# Designing an antibody against the ribonuclease P protein component

The target is the ribonuclease P protein component: MRAYDSLRGRREFALVLRRGRKADAGGLTVFAFQAPRAPRRCKVGFILTKKVGNAVERNRFRRRCKCIFDQADTGERGHWYVVHATPPAIGLRFAPLRAALLSAVERSSKRALKTVLPSGST

The starting binder is an antibody Fv, numbered sequentially along each chain: VH: EVKLEESGGGLVQPGGSMKLSCAASGFTFSNYYMNWVRQSPEKGLEWVAEIRNKKYGSAIYYAESVKERFTILRDDSKSSVYLQMNSLRAEDTGIYYCSRVDDDEYSDKPLYMGVWGAGTTVTVSS VL: DIQMTQSPTSLSASVGETVTITCRTSENVFFLLTWYQQKQGKSPQVLVYNTDNLEDGVPSRFSGSGSGTQYSLKINSLQPEDFGTYYCQHSYNNQTTFGGGTKLEIK

Co-folded model of the target and the binder:
Amino acid sequence: MRAYDSLRGRREFALVLRRGRKADAGGLTVFAFQAPRAPRRCKVGFILTKKVGNAVERNRFRRRCKCIFDQADTGERGHWYVVHATPPAIGLRFAPLRAALLSAVERSSKRALKTVLPSGST
Amino acid sequence: EVKLEESGGGLVQPGGSMKLSCAASGFTFSNYYMNWVRQSPEKGLEWVAEIRNKKYGSAIYYAESVKERFTILRDDSKSSVYLQMNSLRAEDTGIYYCSRVDDDEYSDKPLYMGVWGAGTTVTVSS
Amino acid sequence: DIQMTQSPTSLSASVGETVTITCRTSENVFFLLTWYQQKQGKSPQVLVYNTDNLEDGVPSRFSGSGSGTQYSLKINSLQPEDFGTYYCQHSYNNQTTFGGGTKLEIK
Repeated sequence: MRAYDSLRGRREFALVLRRGRKADAGGLTVFAFQAPRAPRRCKVGFILTKKVGNAVERNRFRRRCKCIFDQADTGERGHWYVVHATPPAIGLRFAPLRAALLSAVERSSKRALKTVLPSGST
Repeated sequence: EVKLEESGGGLVQPGGSMKLSCAASGFTFSNYYMNWVRQSPEKGLEWVAEIRNKKYGSAIYYAESVKERFTILRDDSKSSVYLQMNSLRAEDTGIYYCSRVDDDEYSDKPLYMGVWGAGTTVTVSS
Repeated sequence: DIQMTQSPTSLSASVGETVTITCRTSENVFFLLTWYQQKQGKSPQVLVYNTDNLEDGVPSRFSGSGSGTQYSLKINSLQPEDFGTYYCQHSYNNQTTFGGGTKLEIK
């Protein structure tokens, strides 16, 4: 069984893109959203337009990112992620891609856990 | 019927303070995010602040133009949201709307302001 | 800070004409773009959300399109009740920003 689930439909993408926190690395951006309710496997969605590559290149990128997310400790339980790529990211070899993705996932996840404190705390 | 009703506007001098209130009815208030949006002839609609519900960590967000001067608060037991405005400036003059973000987890409708009050007018003038 | 540029600022048109209003963003807001209509003396009302989804009860003569940094609202065969002010709004990345508005007036 995979270590992650796929995001489904525009509503789940919209929640992550609107409410999530982002981090950039290597031409990709990862958005992380801490989903409500009990923790479950993380969810992952991809935004890959025709501008970043042809269908073969986009599918290869998606498969490699999914492989990385299937590894232990990549995504946090109870978090939803969107991975958005630009042309530089599509051209990365696997090791740099893995490093960029893990960095962006970690940083976006940490930012998603932060709370906003009211001004004047009282 | 779903309804939002703002109150507390009026005339205030620069540097003064004012508190706006918004009373909600006809829906389960604690399930929704609430916003303040203001409107002036010069800038049109301008988002001011958002307060989220407990399910999403009760997070609060402000526009840069009002950060550290305005405080948004909610009281779920009274189905109300408030906007405390301090150090008021002439550019804060406008109609202030309370709005509900239609972002129910059971809805296919994303993140737009689907319910608005009629607004309350704030005038900052000597 | 994502800048929103809405054009035209004002527009005069006759009943039965077709008009298009454009909203440009300084960075990608993906599909998180909403169109509102505001009639004089009233609060705004949602027309189109998520770029191209028509709100329930809104006539099919309204349509939205776009992607990335450019979005449009099209109104086919204008009716007398369509005159007023139109606003775009993005809701990307914990931010909310409105366009400057387009006042649609009867010619």

All structures and binding effects described here are computed predictions, not measurements.

## The face around target Ala14

The first trial pairs H:serine 107 to tyrosine with L:leucine 32 to asparagine (H: and L: mark the binder's heavy and light chains; unprefixed residues are the target's). H:Ser107 grazes Arg11, while L:Leu32 rests against helical Ala14, Leu17 and Arg18. The variant likely ranks far below the reference, our running best, which for now is the starting design. No reliable pose emerges. A polar amide may suit that greasy patch poorly, though the bulky tyrosine could also be responsible.

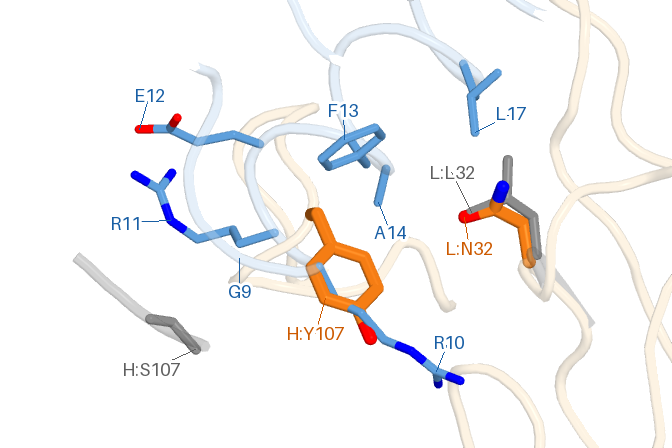
H:Ser107 to tyrosine and L:Leu32 to asparagine on the reference pose near Arg11, Ala14 and Leu17, with old side chains gray, new ones orange and target residues blue. In every panel, a dashed line is a polar contact in that particular model; the text counts only contacts that most of the models share.

## Around target Arg18 and Arg19

Next comes H:arginine 52 to leucine, in CDR-H2, where the arginine sits near the equally positive Arg19. This mutation is likely an improvement, and it becomes the reference. The leucine makes no lasting contact, but the pose shifts: H:Tyr56 reaches Leu15 and Trp80, and H:Tyr61 meets Arg19, while hydrogen bonds to Arg19 and Arg10 disappear. Relief of charge repulsion is the probable benefit.

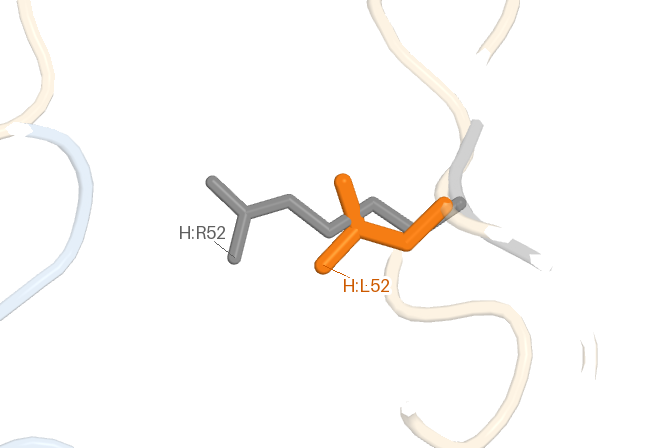
H:Arg52 to leucine, with the earlier binder laid onto the variant's pose and no target residue close enough to draw.

H:glutamate 50 to lysine reverses the charge of a residue that forms salt bridges with Arg18 and Arg19. The binder is expected to bind far less tightly. It has no dependable pose, presumably because attraction to the arginines has become repulsion.

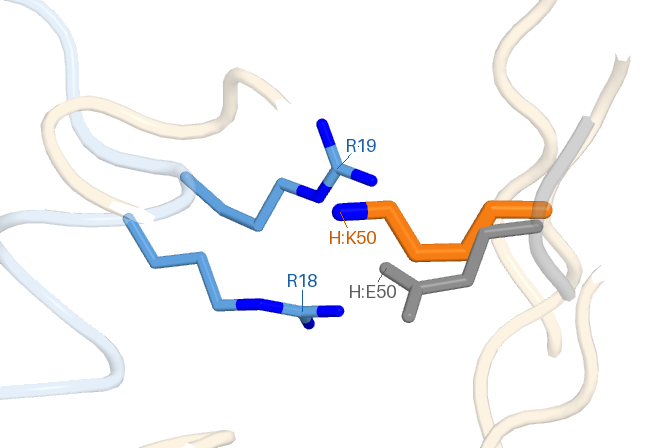
H:Glu50 to lysine, laid onto the reference pose beside Arg18 and Arg19.

## CDR-H2 and CDR-L3

The next trial combines H:glycine 57 to glutamate with L:asparagine 94 to glycine. H:Gly57 just brushes Pro36, and L:Asn94 hydrogen-bonds to the backbone of Arg18, Arg19 and Gly20. In the predictions, this binder outperforms the reference, so both mutations carry forward. H:Glu57 lies against Pro36 and forms a salt bridge with Lys114, while L:Gly94 bonds to Arg18, Arg19 and Gly20 through its main chain alone. Added charge pairing or a closer backbone fit could explain the gain.

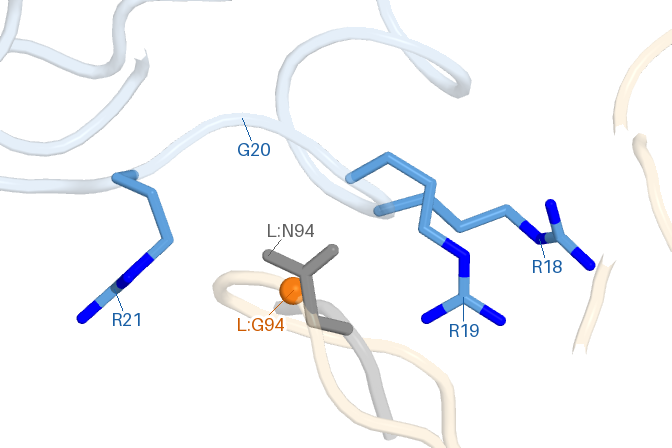
L:Asn94 to glycine beside Arg18, Arg19 and Gly20.

H:leucine 52 to isoleucine comes with H:glutamate 57 to lysine. The leucine by now touches Phe33, and the glutamate pairs with Lys114. Together, the substitutions sharply reduce predicted affinity. H:Ile52 loses Phe33, and H:Lys57 keeps Pro36 but not the salt bridge. A positive charge near Lys114 is a plausible cause, as is isoleucine's different branching.

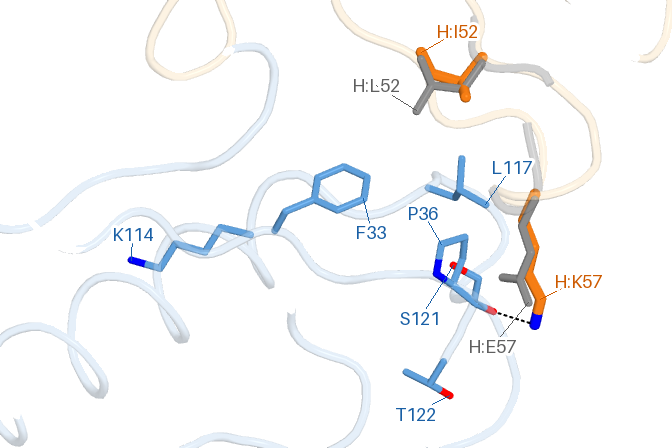
H:Leu52 to isoleucine and H:Glu57 to lysine near Phe33, Pro36 and Lys114.

Another trial joins H:glutamate 50 to glutamine and L:tyrosine 92 to tryptophan. H:Glu50 pairs with Arg18 and Arg19, while L:Tyr92 leans on the strand residues Lys22 and Phe31. The variant likely ranks far below the reference, and its pose is unresolved. Glutamine keeps glutamate's shape without its charge, which again suggests the acid matters, although the larger ring might also fit badly.

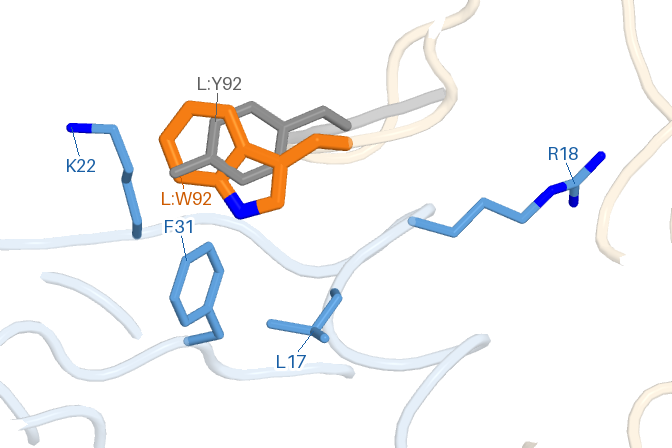
L:Tyr92 to tryptophan, laid onto the reference pose near Lys22 and Phe31.

L:serine 91 to leucine alters a small CDR-L3 residue that sits against Arg18. It is likely a major setback. The leucine still touches Arg18, but links to Arg19, Arg21 and Lys114 vanish elsewhere. A branched hydrocarbon probably crowds the arginines while offering their charges nothing.

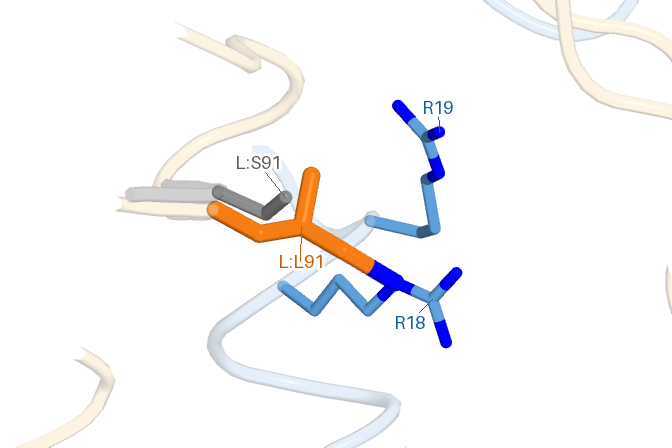
L:Ser91 to leucine beside Arg18 and Arg19.

H:serine 107 to aspartate is tried with L:glycine 94 to proline. The serine has no consistent target contact, whereas the glycine's main chain bonds to Arg18, Arg19 and Gly20. This binder is expected to bind much less tightly, and no trustworthy pose is found. Proline restricts the backbone and lacks an amide hydrogen, making it the likelier culprit, though it is not tested alone.

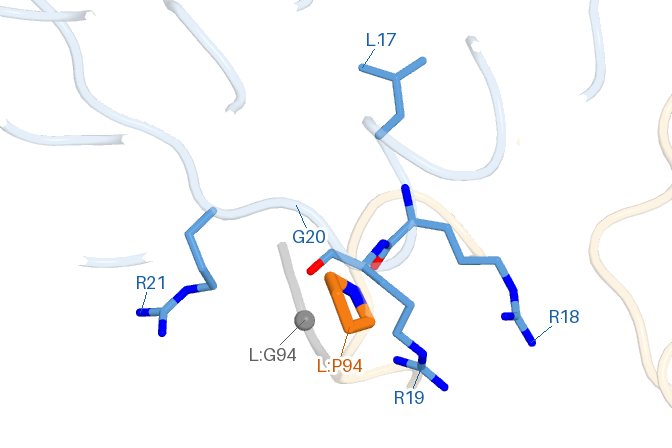
L:Gly94 to proline, laid onto the reference pose along Arg18, Arg19 and Gly20.

## Target Leu15, Leu17 and the neighboring strands

Now H:tyrosine 33 to tryptophan accompanies H:tyrosine 56 to serine. H:Tyr33 skims Arg11, Leu15 and Arg18, and H:Tyr56 covers Leu15, Phe33 and Trp80. The modelled binder badly underperforms the reference and finds no convincing pose. Serine is probably too small to cover that hydrophobic patch, and tryptophan may crowd the helix.

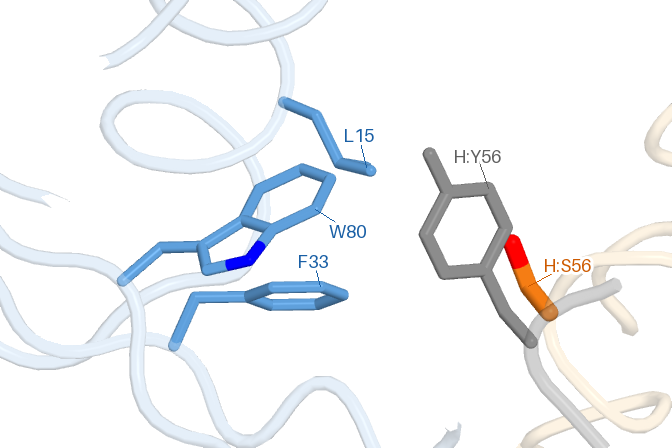
H:Tyr56 to serine, laid onto the reference pose near Leu15, Phe33 and Trp80.

H:leucine 111 to tryptophan is paired with L:asparagine 93 to glycine. The CDR-H3 leucine nestles against Leu15 and Arg18, while the asparagine bonds to Arg21 and to the backbone of Leu17 and Lys22. The substitutions greatly reduce predicted affinity. H:Trp111 keeps Arg18 but loses Leu15, and L:Gly93 retains only the backbone bond to Leu17. Poorer hydrophobic fit and lost polar contacts may both contribute.

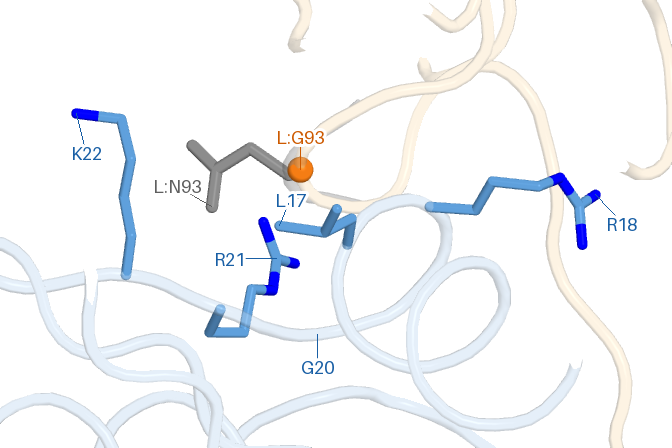
L:Asn93 to glycine near Leu17, Arg21 and Lys22.

The following trial makes L:phenylalanine 30 to serine and L:tyrosine 92 to histidine. L:Phe30 sits among Leu17, Phe31, Ile47 and His84, and L:Tyr92 touches Lys22 and Phe31. The variant likely ranks far below the reference, with no well-defined pose. Both replacements are smaller and more polar, so the surface around Phe31 probably loses much of its cover.

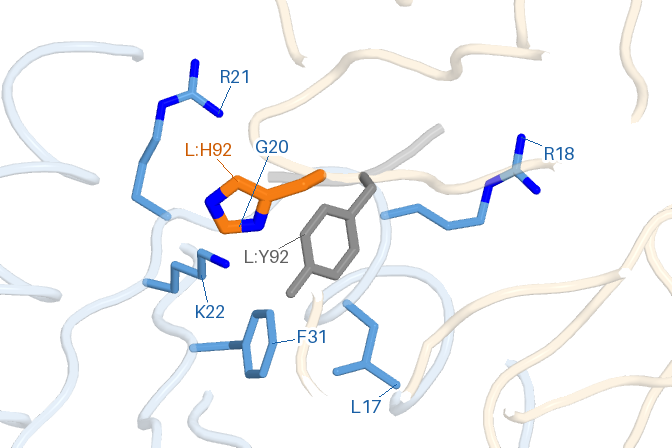
L:Tyr92 to histidine near Leu17, Lys22 and Phe31.

H:tyrosine 56 to arginine and L:tyrosine 92 to proline replace the rings lying on Leu15, Phe33 and Trp80 and on Lys22 and Phe31, respectively. The pair is likely a severe setback, and the pose cannot be placed reliably. Arginine brings positive charge to an already basic target, and proline may distort CDR-L3. Either could be enough.

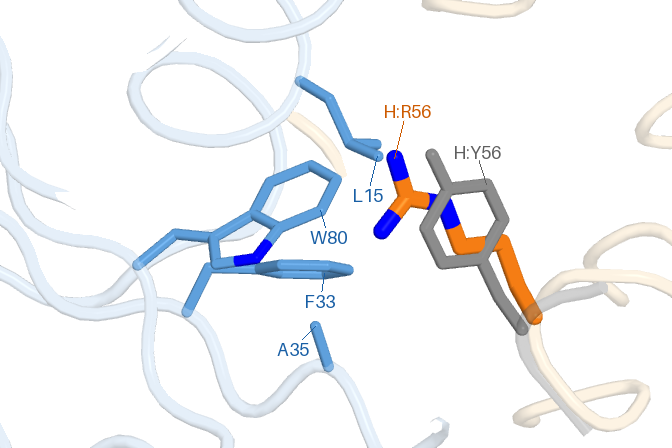
H:Tyr56 to arginine, laid onto the reference pose near Leu15, Phe33 and Trp80.

## The target's helical arginines

L:threonine 96 to isoleucine removes a hydroxyl from a residue that hydrogen-bonds to Arg19. The binder is expected to bind about as tightly as the reference, which stays unchanged. The isoleucine only grazes Arg18 and Arg19, and the links from H:Glu57 to Lys114 and from L:Asn93 to Arg21 also drop out. These bonds seem individually dispensable, so their loss alone probably does not explain earlier setbacks.

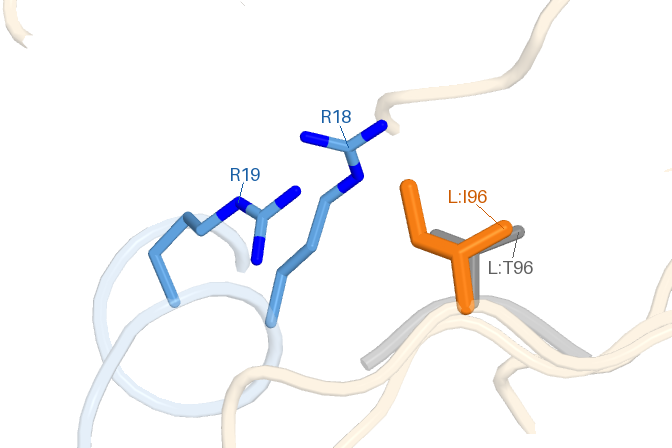
L:Thr96 to isoleucine beside Arg18 and Arg19.

H:aspartate 108 to tyrosine changes a CDR-H3 residue that forms a salt bridge with Arg10. The modelled binder performs much like the reference, and the aspartate is kept. The tyrosine lies along Arg10 and hydrogen-bonds to it, which plausibly makes up for the lost charge pairing.

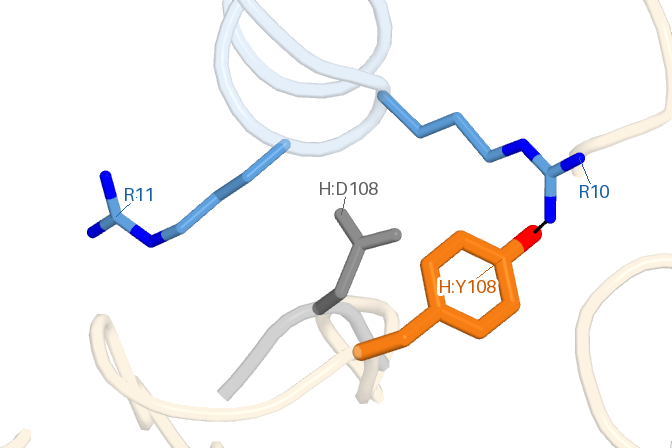
H:Asp108 to tyrosine beside Arg10 and Arg11.

H:tyrosine 33 to phenylalanine comes with L:serine 91 to glutamate. The tyrosine lightly touches Arg11, Leu15 and Arg18, and the serine rests against Arg18. The substitutions enhance predicted affinity, and both enter the reference. H:Phe33 settles onto Leu15, L:Glu91 forms salt bridges with Arg18 and Arg19, and H:Ile60 gains a backbone bond to Thr115. Unlike leucine at L:91, glutamate complements the arginines, but the phenylalanine's packing could equally supply the gain.

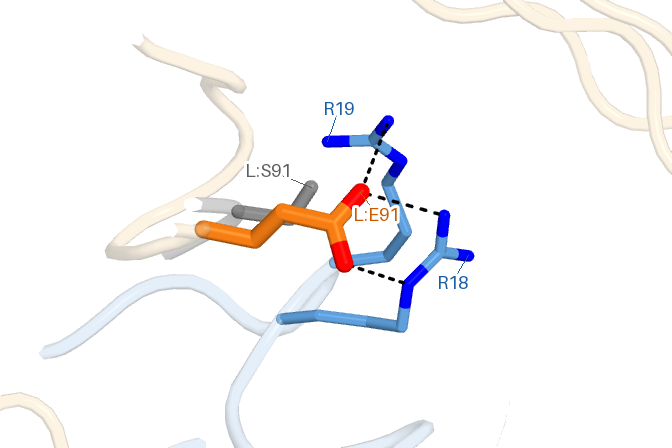
L:Ser91 to glutamate beside Arg18 and Arg19.

L:glutamate 91 to serine and L:glycine 94 to asparagine restore the starting light chain. The glutamate pairs with Arg18 and Arg19, and the glycine bonds to Arg18, Arg19 and Gly20. The variant likely ranks alongside the reference, which is retained. L:Ser91 gives up the salt bridges, while L:Asn94 keeps the backbone bonds to Arg18 and Gly20 and packs against Arg19. The changes may offset each other, or the heavy-chain mutations may provide most of the accumulated benefit.

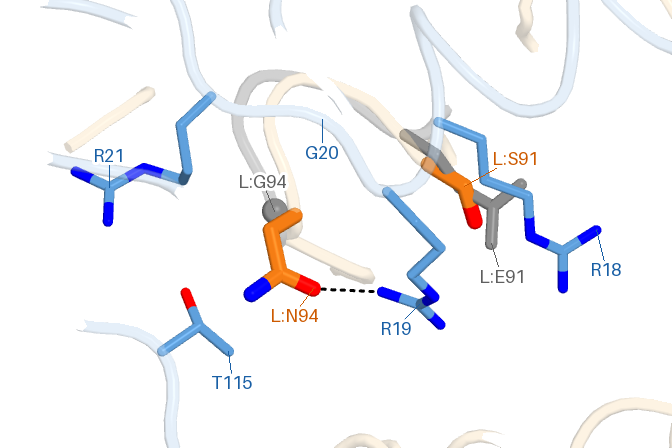
L:Glu91 to serine and L:Gly94 to asparagine near Arg18, Arg19 and Gly20.

## What this target wants

The best design carries H:Phe33, H:Leu52, H:Glu57, L:Glu91 and L:Gly94. It has a confidently modelled interface and is predicted to bind far better than the start.

Its sequence is: VH: EVKLEESGGGLVQPGGSMKLSCAASGFTFSNYFMNWVRQSPEKGLEWVAEILNKKYESAIYYAESVKERFTILRDDSKSSVYLQMNSLRAEDTGIYYCSRVDDDEYSDKPLYMGVWGAGTTVTVSS VL: DIQMTQSPTSLSASVGETVTITCRTSENVFFLLTWYQQKQGKSPQVLVYNTDNLEDGVPSRFSGSGSGTQYSLKINSLQPEDFGTYYCQHEYNGQTTFGGGTKLEIK

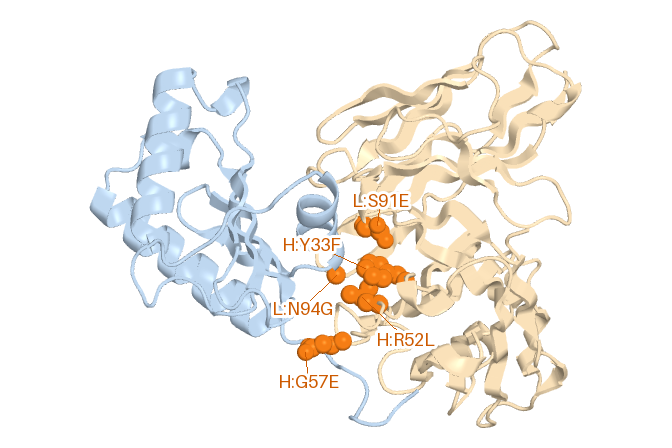
The whole final complex, with the target pale blue, the binder pale orange and side chains that differ from the start as orange spheres.

The predictions favor a binder that meets this basic target with acids. H:Glu50, facing Arg18 and Arg19, looks central. L:Glu91 joins it, though serine can serve there, and H:Glu57 reaches Lys114. H:Asp103 and H:Glu105 pair with Arg11 but were never varied. At H:52, leucine is preferred to arginine.

They also favor hydrophobic cover beside those charges: aromatic rings at H:33, H:56, L:30 and L:92, and leucines at L:32 and H:111. Since these positions changed only in paired mutations, their individual importance is inferred. CDR-L3 should keep its backbone bonds to the Arg18 to Gly20 stretch, with asparagine at L:93 and glycine or asparagine at L:94. L:96 and H:108 appear more forgiving.

The changes to avoid, on these predictions, are positive charge near Arg18, Arg19 or Lys114, a bulky hydrocarbon at L:91, and probably proline in CDR-L3 or small polar replacements for the rings that cover the target's hydrophobic patches.